The target is an (S)-ureidoglycine aminohydrolase cupin domain-containing protein from Alphaproteobacteria.

Target sequence: MVGEPKHRTWNVEDDGEGTYAGLWESTPGEWRIEYDEWEFCHIISGEGTVTHDDGTTLRYGPGDAFVLRPGFRGTWRVDLTTRKHYVIRT

Starting minibinder sequence: QFSLEDRKKMFRFFVQVADEAKRQGITAEELFEQLKDSGNPTVAAYARYYLSHPVNGPEKEEKLLAELADAYNNGTPKEKEKALKKFMVLFR

Co-folded model of the target and the binder:
Amino acid sequence: MVGEPKHRTWNVEDDGEGTYAGLWESTPGEWRIEYDEWEFCHIISGEGTVTHDDGTTLRYGPGDAFVLRPGFRGTWRVDLTTRKHYVIRT
Amino acid sequence: QFSLEDRKKMFRFFVQVADEAKRQGITAEELFEQLKDSGNPTVAAYARYYLSHPVNGPEKEEKLLAELADAYNNGTPKEKEKALKKFMVLFR
């Protein structure tokens, strides 16, 4: 783990059925992520890397989009403060 | 920073803090302020995380925690599970 990233969430959707959507922000750092949910990520700003435990990596920058699926285990590293829109299905 | 199991433990701890704060007649934030300097490093870390206001806005955070604690304490098994999942999405 590197740094002390600070995370903030501004959630704007909660349908009572497991759907969430909003804005998320993290300052630089690196932490483990373990997903049992589905998440669509649209990167507004920032730079970083999402790495699966098998070594597969995804570098992201502004405008990029990707999906994290149930069962994903790995790390998220933020190099420049990242802001993203998200949609989550639990 | 927090594994899946640690986040489950953190949720249960947050519920306990919400319950105790209610019993004392103070806000959860006020009780977390007391706990941030705990000699137990896990307790201190959980308290400091809450106080960083990961759910943007201390009033929204307080309300959310109260709702999750009520669902966890008084809900059916399904409602308890939904409360944990909501915690996992919003406190991240």

All structures and outcomes here were computed, and none has been confirmed by experiment.

Trial 1 made the binder mutations Q1T/K82M. Gln1, at the N-terminus, had only grazed the target's Met1, Trp31 and Arg32, while the helical Lys82 had hydrogen-bonded to the backbone of target Gly16. Computationally, the double mutant bound more favorably than the starting design, and it became the baseline, the design on which further mutations were made. Thr1 hydrogen-bonded to the backbone of target Met1 and packed against Met1 and Arg32, whereas Met82 made little contact. The binder's Ser52 and His53 also gained hydrogen bonds to target His7. A better anchored N-terminus may explain the gain, though neither mutation was tested alone.

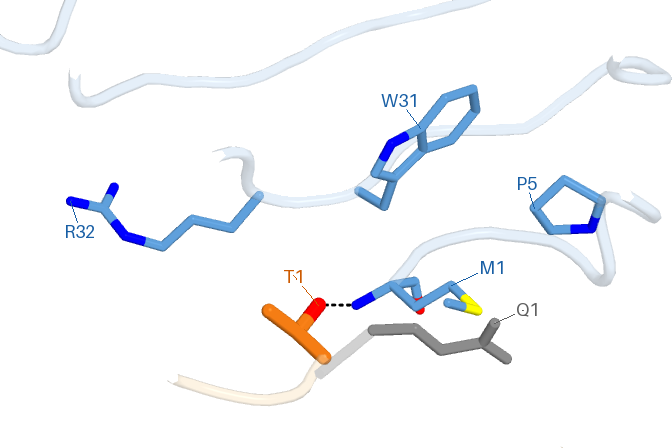
Q1T near target Met1, Pro5, Trp31 and Arg32, with the old side chain in gray, the new one in orange and target residues in blue. Each close-up shows one of several predicted models, with close polar atoms joined by dashes; the text goes by what most predictions agree on, which may be fewer bonds.

Trial 2 introduced K86F/R92Q. Lys86, in the binder's last helix, had formed a salt bridge with target Asp14 and rested on Tyr20. The C-terminal Arg92 had made salt bridges with target Glu37 and Glu39 and hydrogen bonds to His7, Trp24 and Tyr35. Predicted binding worsened sharply, and the variant could not be placed reliably on the target. Removing both positive charges from an acidic surface was the likely cause, with each mutation's share unknown.

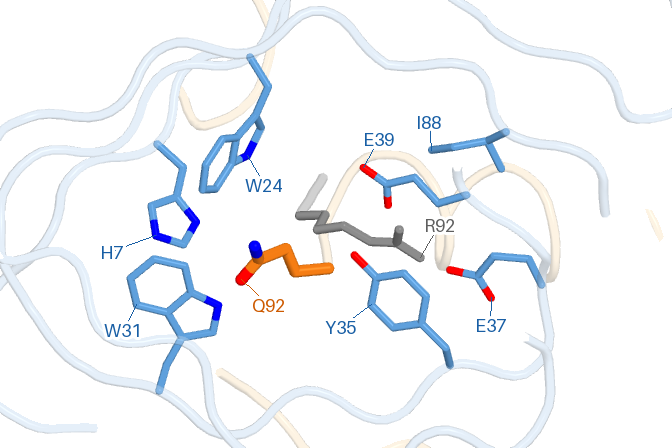
R92Q, overlaid on the baseline's pose, near target His7, Trp24, Tyr35, Glu37 and Glu39.

Trial 3 changed the binder's second helix with E29S, where Glu29 had no lasting contact with the target. The predicted outcome was an improvement, and the mutation joined the baseline. Ser29 did not engage the target either, so the contacts do not explain the gain.

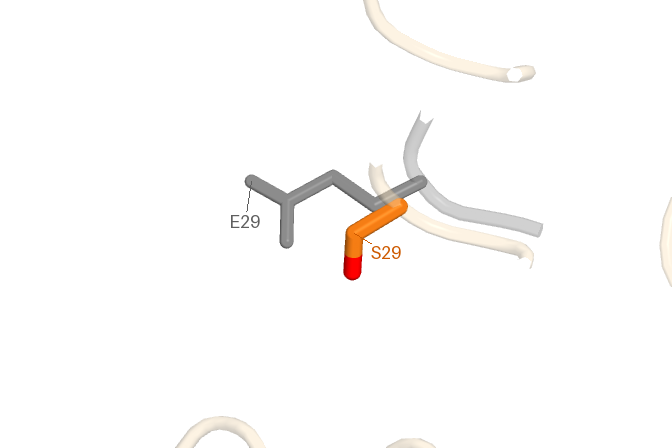
E29S, with no target residue close enough to be drawn.

Trial 4 tested N56M in the loop just after the binder's short strand. Asn56 had paired its backbone with target Thr9 and hydrogen-bonded to the backbone of Asn11. Relative to the baseline, modelled binding deteriorated. Met56 kept the Thr9 pairing and packed against target Trp10 and Asn11, but lost the hydrogen bond to Asn11. Nonpolar packing apparently did not make up for what the small amide had supplied.

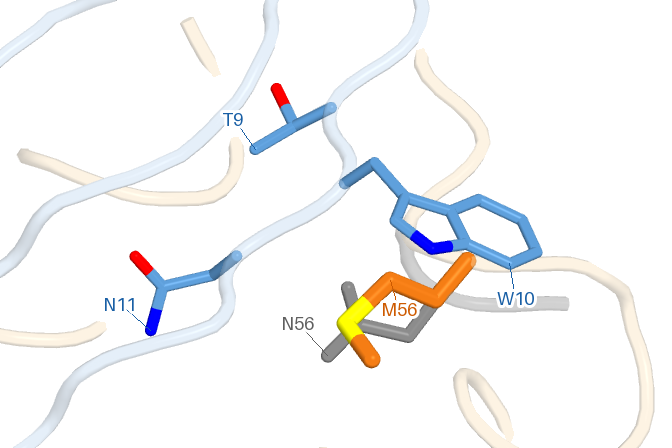
N56M beside target Thr9, Trp10 and Asn11.

Trial 5 combined T1K/N56T, replacing the threonine that held target Met1 and Arg32 and the asparagine bonded to Thr9 and Asn11. The outcome was a large loss of predicted binding. Lys1 found no stable partner, perhaps because its charge was unwelcome near target Arg32. Thr56 kept the Thr9 pairing but engaged Trp10 in place of Asn11. Binder Leu4 also lost its packing on target Glu34, and Ser52 and His53 their hydrogen bonds to His7. Either mutation could have contributed.

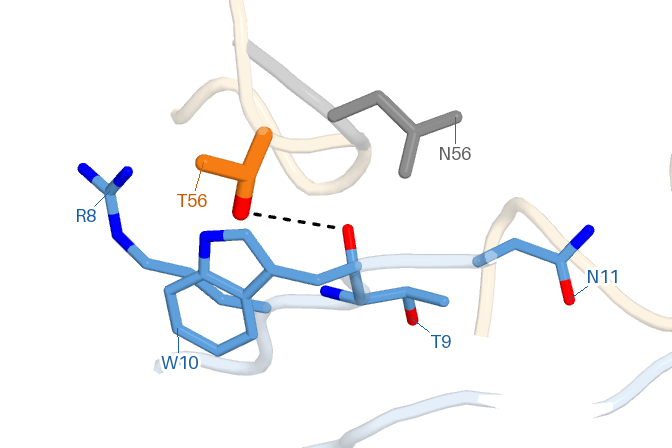
N56T beside target Arg8, Thr9, Trp10 and Asn11.

Trial 6 placed V55Y in the binder's strand, where Val55 had packed against target Thr9. According to the model, the mutation likely diminished binding. Tyr55 reached both Thr9 and Asn11, and some packing was added elsewhere, but binder Thr1 lost its bond to target Met1 and its contact with Arg32, and Ser52 its pairing with His7. The bulky ring may have shifted the binder, trading backbone hydrogen bonds for less useful packing.

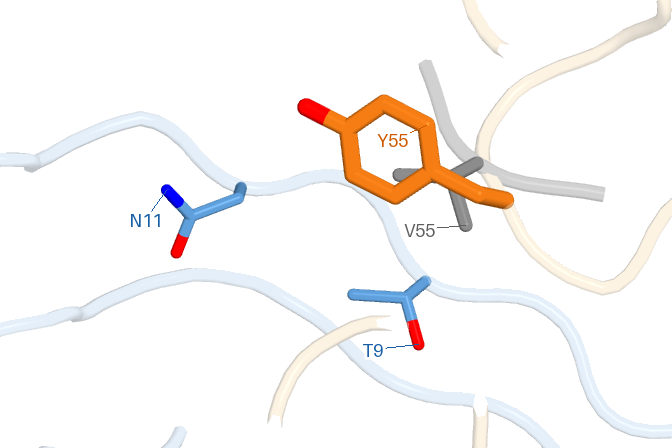
V55Y beside target Thr9 and Asn11.

Trial 7 paired N56H/L90Q. Asn56 had bonded to target Thr9 and Asn11, while Leu90, in the last helix, had packed on Asn11 and made a backbone hydrogen bond to Thr9. Computationally, this binder bound far less favorably than the baseline. His56 bonded to and packed on target Trp10, giving up both of the asparagine's bonds. Gln90 still touched Asn11, but it lost the bond to Thr9, and binder Val55 came off Thr9 too. The two mutations together seemed to loosen the hold on this target strand.

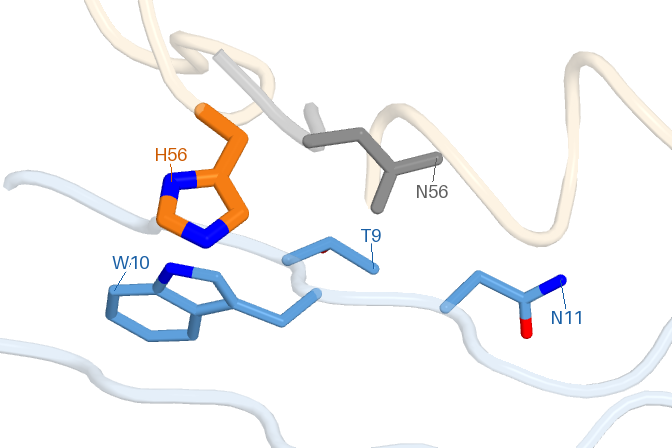
N56H beside target Thr9, Trp10 and Asn11.

Trial 8 introduced V89D/R92E. Val89, in the last helix, had packed against target Tyr20 and Ile88, and Arg92 had paired with Glu37 and Glu39 while contacting Trp24 and Tyr35. Predicted binding fell steeply, and no dependable model of the complex emerged. One mutation put a charge on a hydrophobic patch and the other set an acid against acids, so either could have been disruptive.

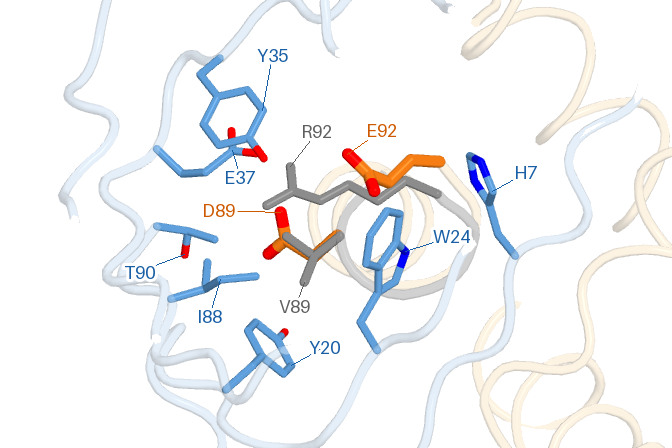
V89D/R92E, overlaid on the baseline's pose, near target Tyr20, Trp24, Tyr35, Glu37 and Ile88.

Trial 9 made a single change, N56D, to the binder residue bonded to target Thr9 and Asn11. The computed outcome for binding was a decline. Asp56 lost both bonds and engaged Trp10 instead, while binder Thr1 and Ser52 lost their hydrogen bonds to target Met1 and His7. Aspartate has nearly the shape of asparagine, but its charged side chain cannot donate a hydrogen bond, which suggested that the amide itself mattered.

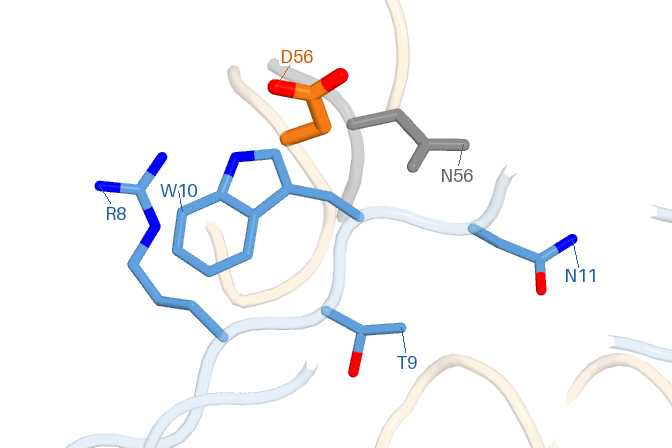
N56D beside target Arg8, Thr9, Trp10 and Asn11.

Trial 10 tested N56T/L90N, changing two binder residues that had each contacted target Thr9 and Asn11. Against the baseline, predicted binding deteriorated. Thr56 kept the Thr9 pairing and packed on Trp10, the shorter Asn90 scarcely reached the target, and binder Ser52 and His53 lost their bonds to His7. The two effects could not be separated, but every replacement for Asn56 had given up the bond to the Asn11 backbone, a plausible common weakness.

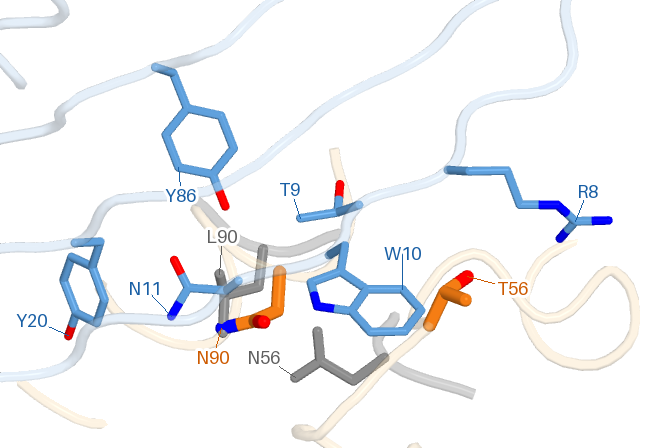
N56T/L90N near target Thr9, Trp10, Asn11 and Tyr20.

Trial 11 tried L90F alone, replacing the leucine that packed on target Asn11 and bonded through its backbone to Thr9. The result was a large loss of modelled binding. Phe90 packed on Asn11 and Tyr20, but the Thr9 bond disappeared, as did the backbone bond from binder Arg92 to target Trp24. The rigid ring probably fitted poorly and disturbed the nearby C-terminus.

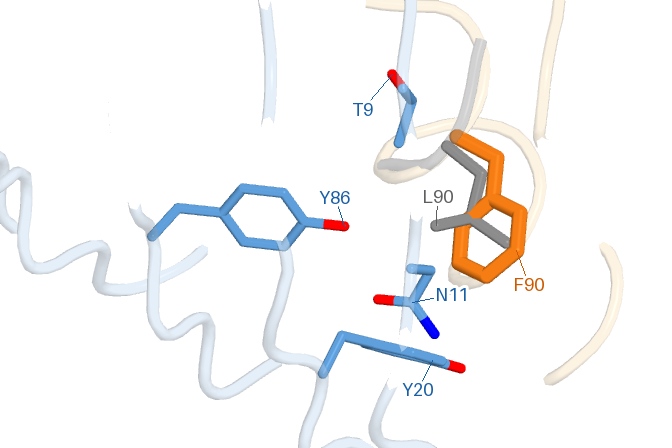
L90F near target Thr9, Asn11, Tyr20 and Tyr86.

Trial 12 introduced S52W at the helix end just before the binder's strand, where Ser52 had paired its backbone with target His7. The model indicated that binding was likely much diminished, and it found no convincing arrangement of the two proteins. Backbone pairing needs a close approach, which probably left no room for tryptophan.

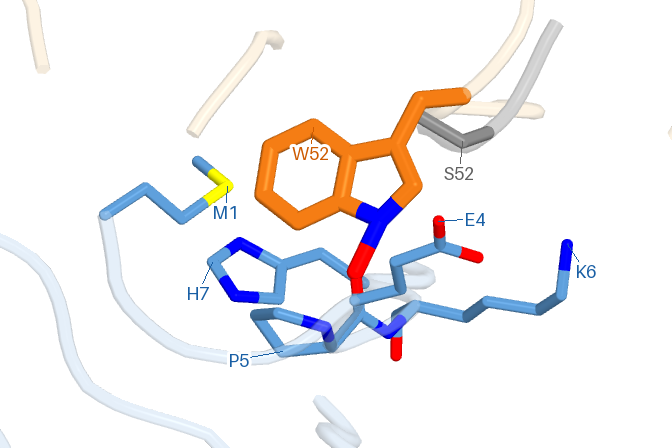
S52W near target Met1, Glu4, Pro5, Lys6 and His7.

Trial 13 placed P54E in the binder's strand. Pro54 had packed on target Arg8 and paired its backbone with Thr9. Computationally, the mutant bound far more favorably, and it became the baseline. Glu54 kept those contacts and added a backbone hydrogen bond with His7. Proline lacks a backbone NH, so replacing it likely completed the pairing between the strands. The negative charge may also have suited Arg8, although no salt bridge appeared. Elsewhere, binder Tyr49 gained packing on target Met1 and Arg92 on Ile88, while Val55 and Leu90 lost contacts with Thr9, which were evidently dispensable here.

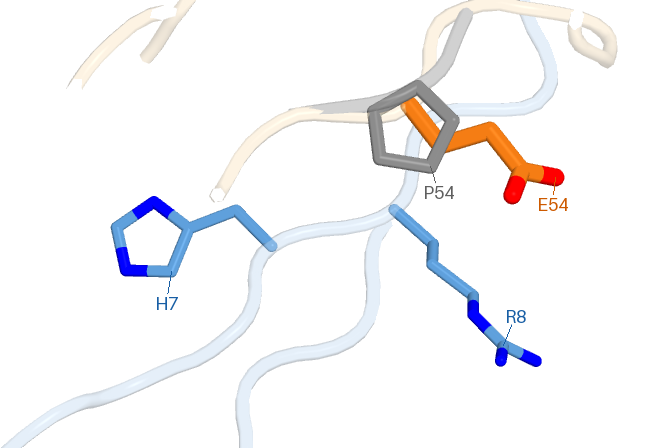
P54E beside target His7 and Arg8.

Trial 14 combined E54R/L90M. Glu54 had paired with target His7 and Thr9 and lain against Arg8, and Leu90 had packed on Asn11. Predicted binding worsened. Both new residues kept the same contacts, so these offered little explanation. Repulsion between binder Arg54 and target Arg8 was possible, as was a poorer fit of methionine.

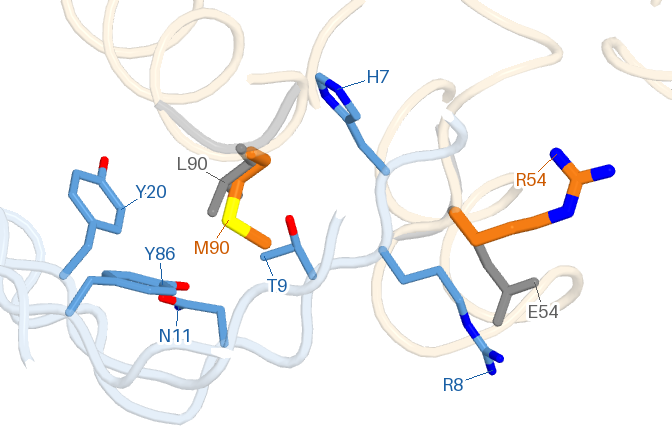
E54R/L90M near target His7, Arg8, Thr9, Asn11 and Tyr20.

Trial 15 changed the binder's strand with H53S, where His53 had both hydrogen-bonded to and packed against target His7. The modelled outcome was a decline in binding. Ser53 made only glancing contact with His7, and binder Arg92 lost its packing on target Ile88. Serine was probably too short to replace the ring.

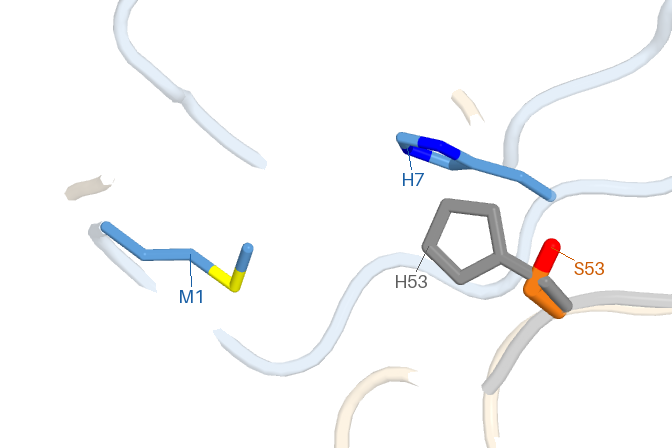
H53S near target Met1 and His7.

Trial 16 introduced V55A/K85N. Val55 now only brushed target Thr9, and Lys85, in the last helix, only brushed Thr90. Relative to the baseline, predicted binding deteriorated greatly. Ala55 remained marginal, Asn85 packed on target Thr90, and binder Tyr49 came off Met1. These small shifts hardly account for so large a loss. Valine's preference for strands or lysine's charge near an acidic surface may have mattered.

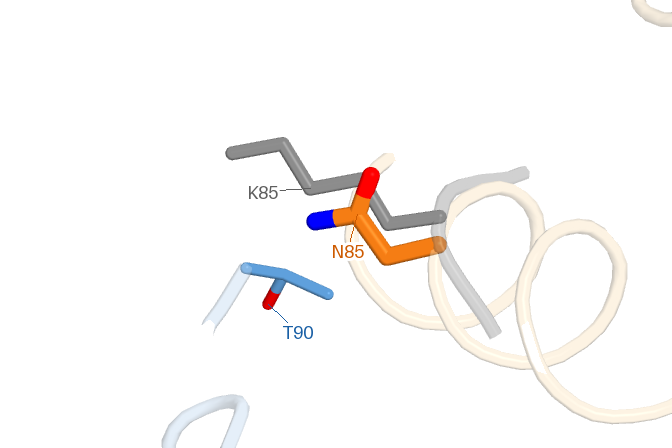
K85N beside target Thr90.

Trial 17 tested M82Q, where the binder's Met82 had lightly touched the target loop of Gly16, Glu17 and Gly18. The outcome was no real change in predicted binding, and Met82 was retained. Gln82 made no persistent contact, suggesting that this position contributed little with either side chain.

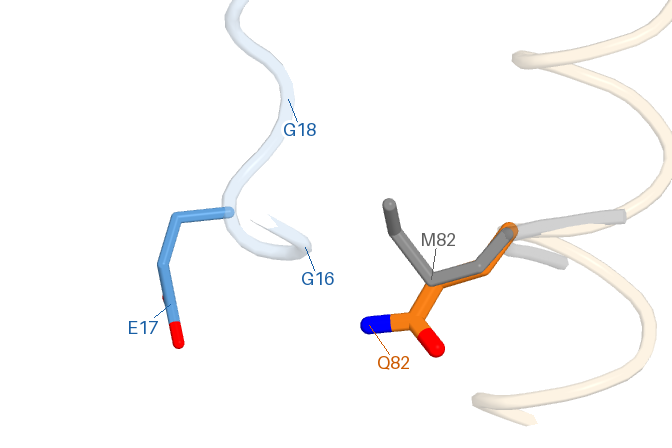
M82Q near target Gly16, Glu17 and Gly18.

The best design carried Q1T/E29S/P54E/K82M. It was predicted to bind far better than the starting design, with a confidently modelled interface.

Final sequence: TFSLEDRKKMFRFFVQVADEAKRQGITASELFEQLKDSGNPTVAAYARYYLSHEVNGPEKEEKLLAELADAYNNGTPKEKEMALKKFMVLFR

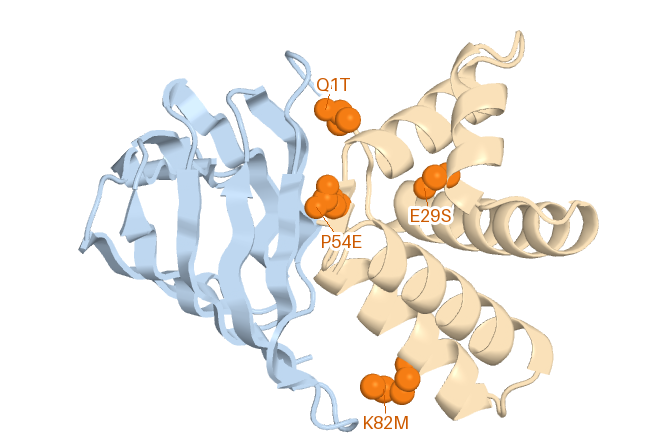
The final complex, with the target in pale blue, the binder in pale orange and the side chains that differ from the start as orange spheres.

The predictions favor a binder that pairs its backbone with the target strand at His7 and Thr9. On the binder, that calls for a small residue at 52, histidine at 53 against target His7, and a backbone NH at 54, where glutamate did well beside Arg8. Valine was preferred at 55, and at 56 asparagine, the only residue tried that bonded to the backbone of target Asn11. At the N-terminus, the favored design had Thr1 against target Met1 and Arg32, with Leu4 on Glu34.

The predictions also favor a C-terminal region that is both basic and aliphatic: binder Lys86 for target Asp14, Arg92 for Glu37 and Glu39, Val89 on Tyr20 and Ile88, and Leu90 on Asn11. The support for Lys86, Val89 and Arg92 comes from their contacts and from paired mutations only. The changes to avoid are large aromatics at binder positions 52, 55 and 90, proline at 54, replacement of Asn56, and loss or reversal of the positive charges facing the target's acidic residues.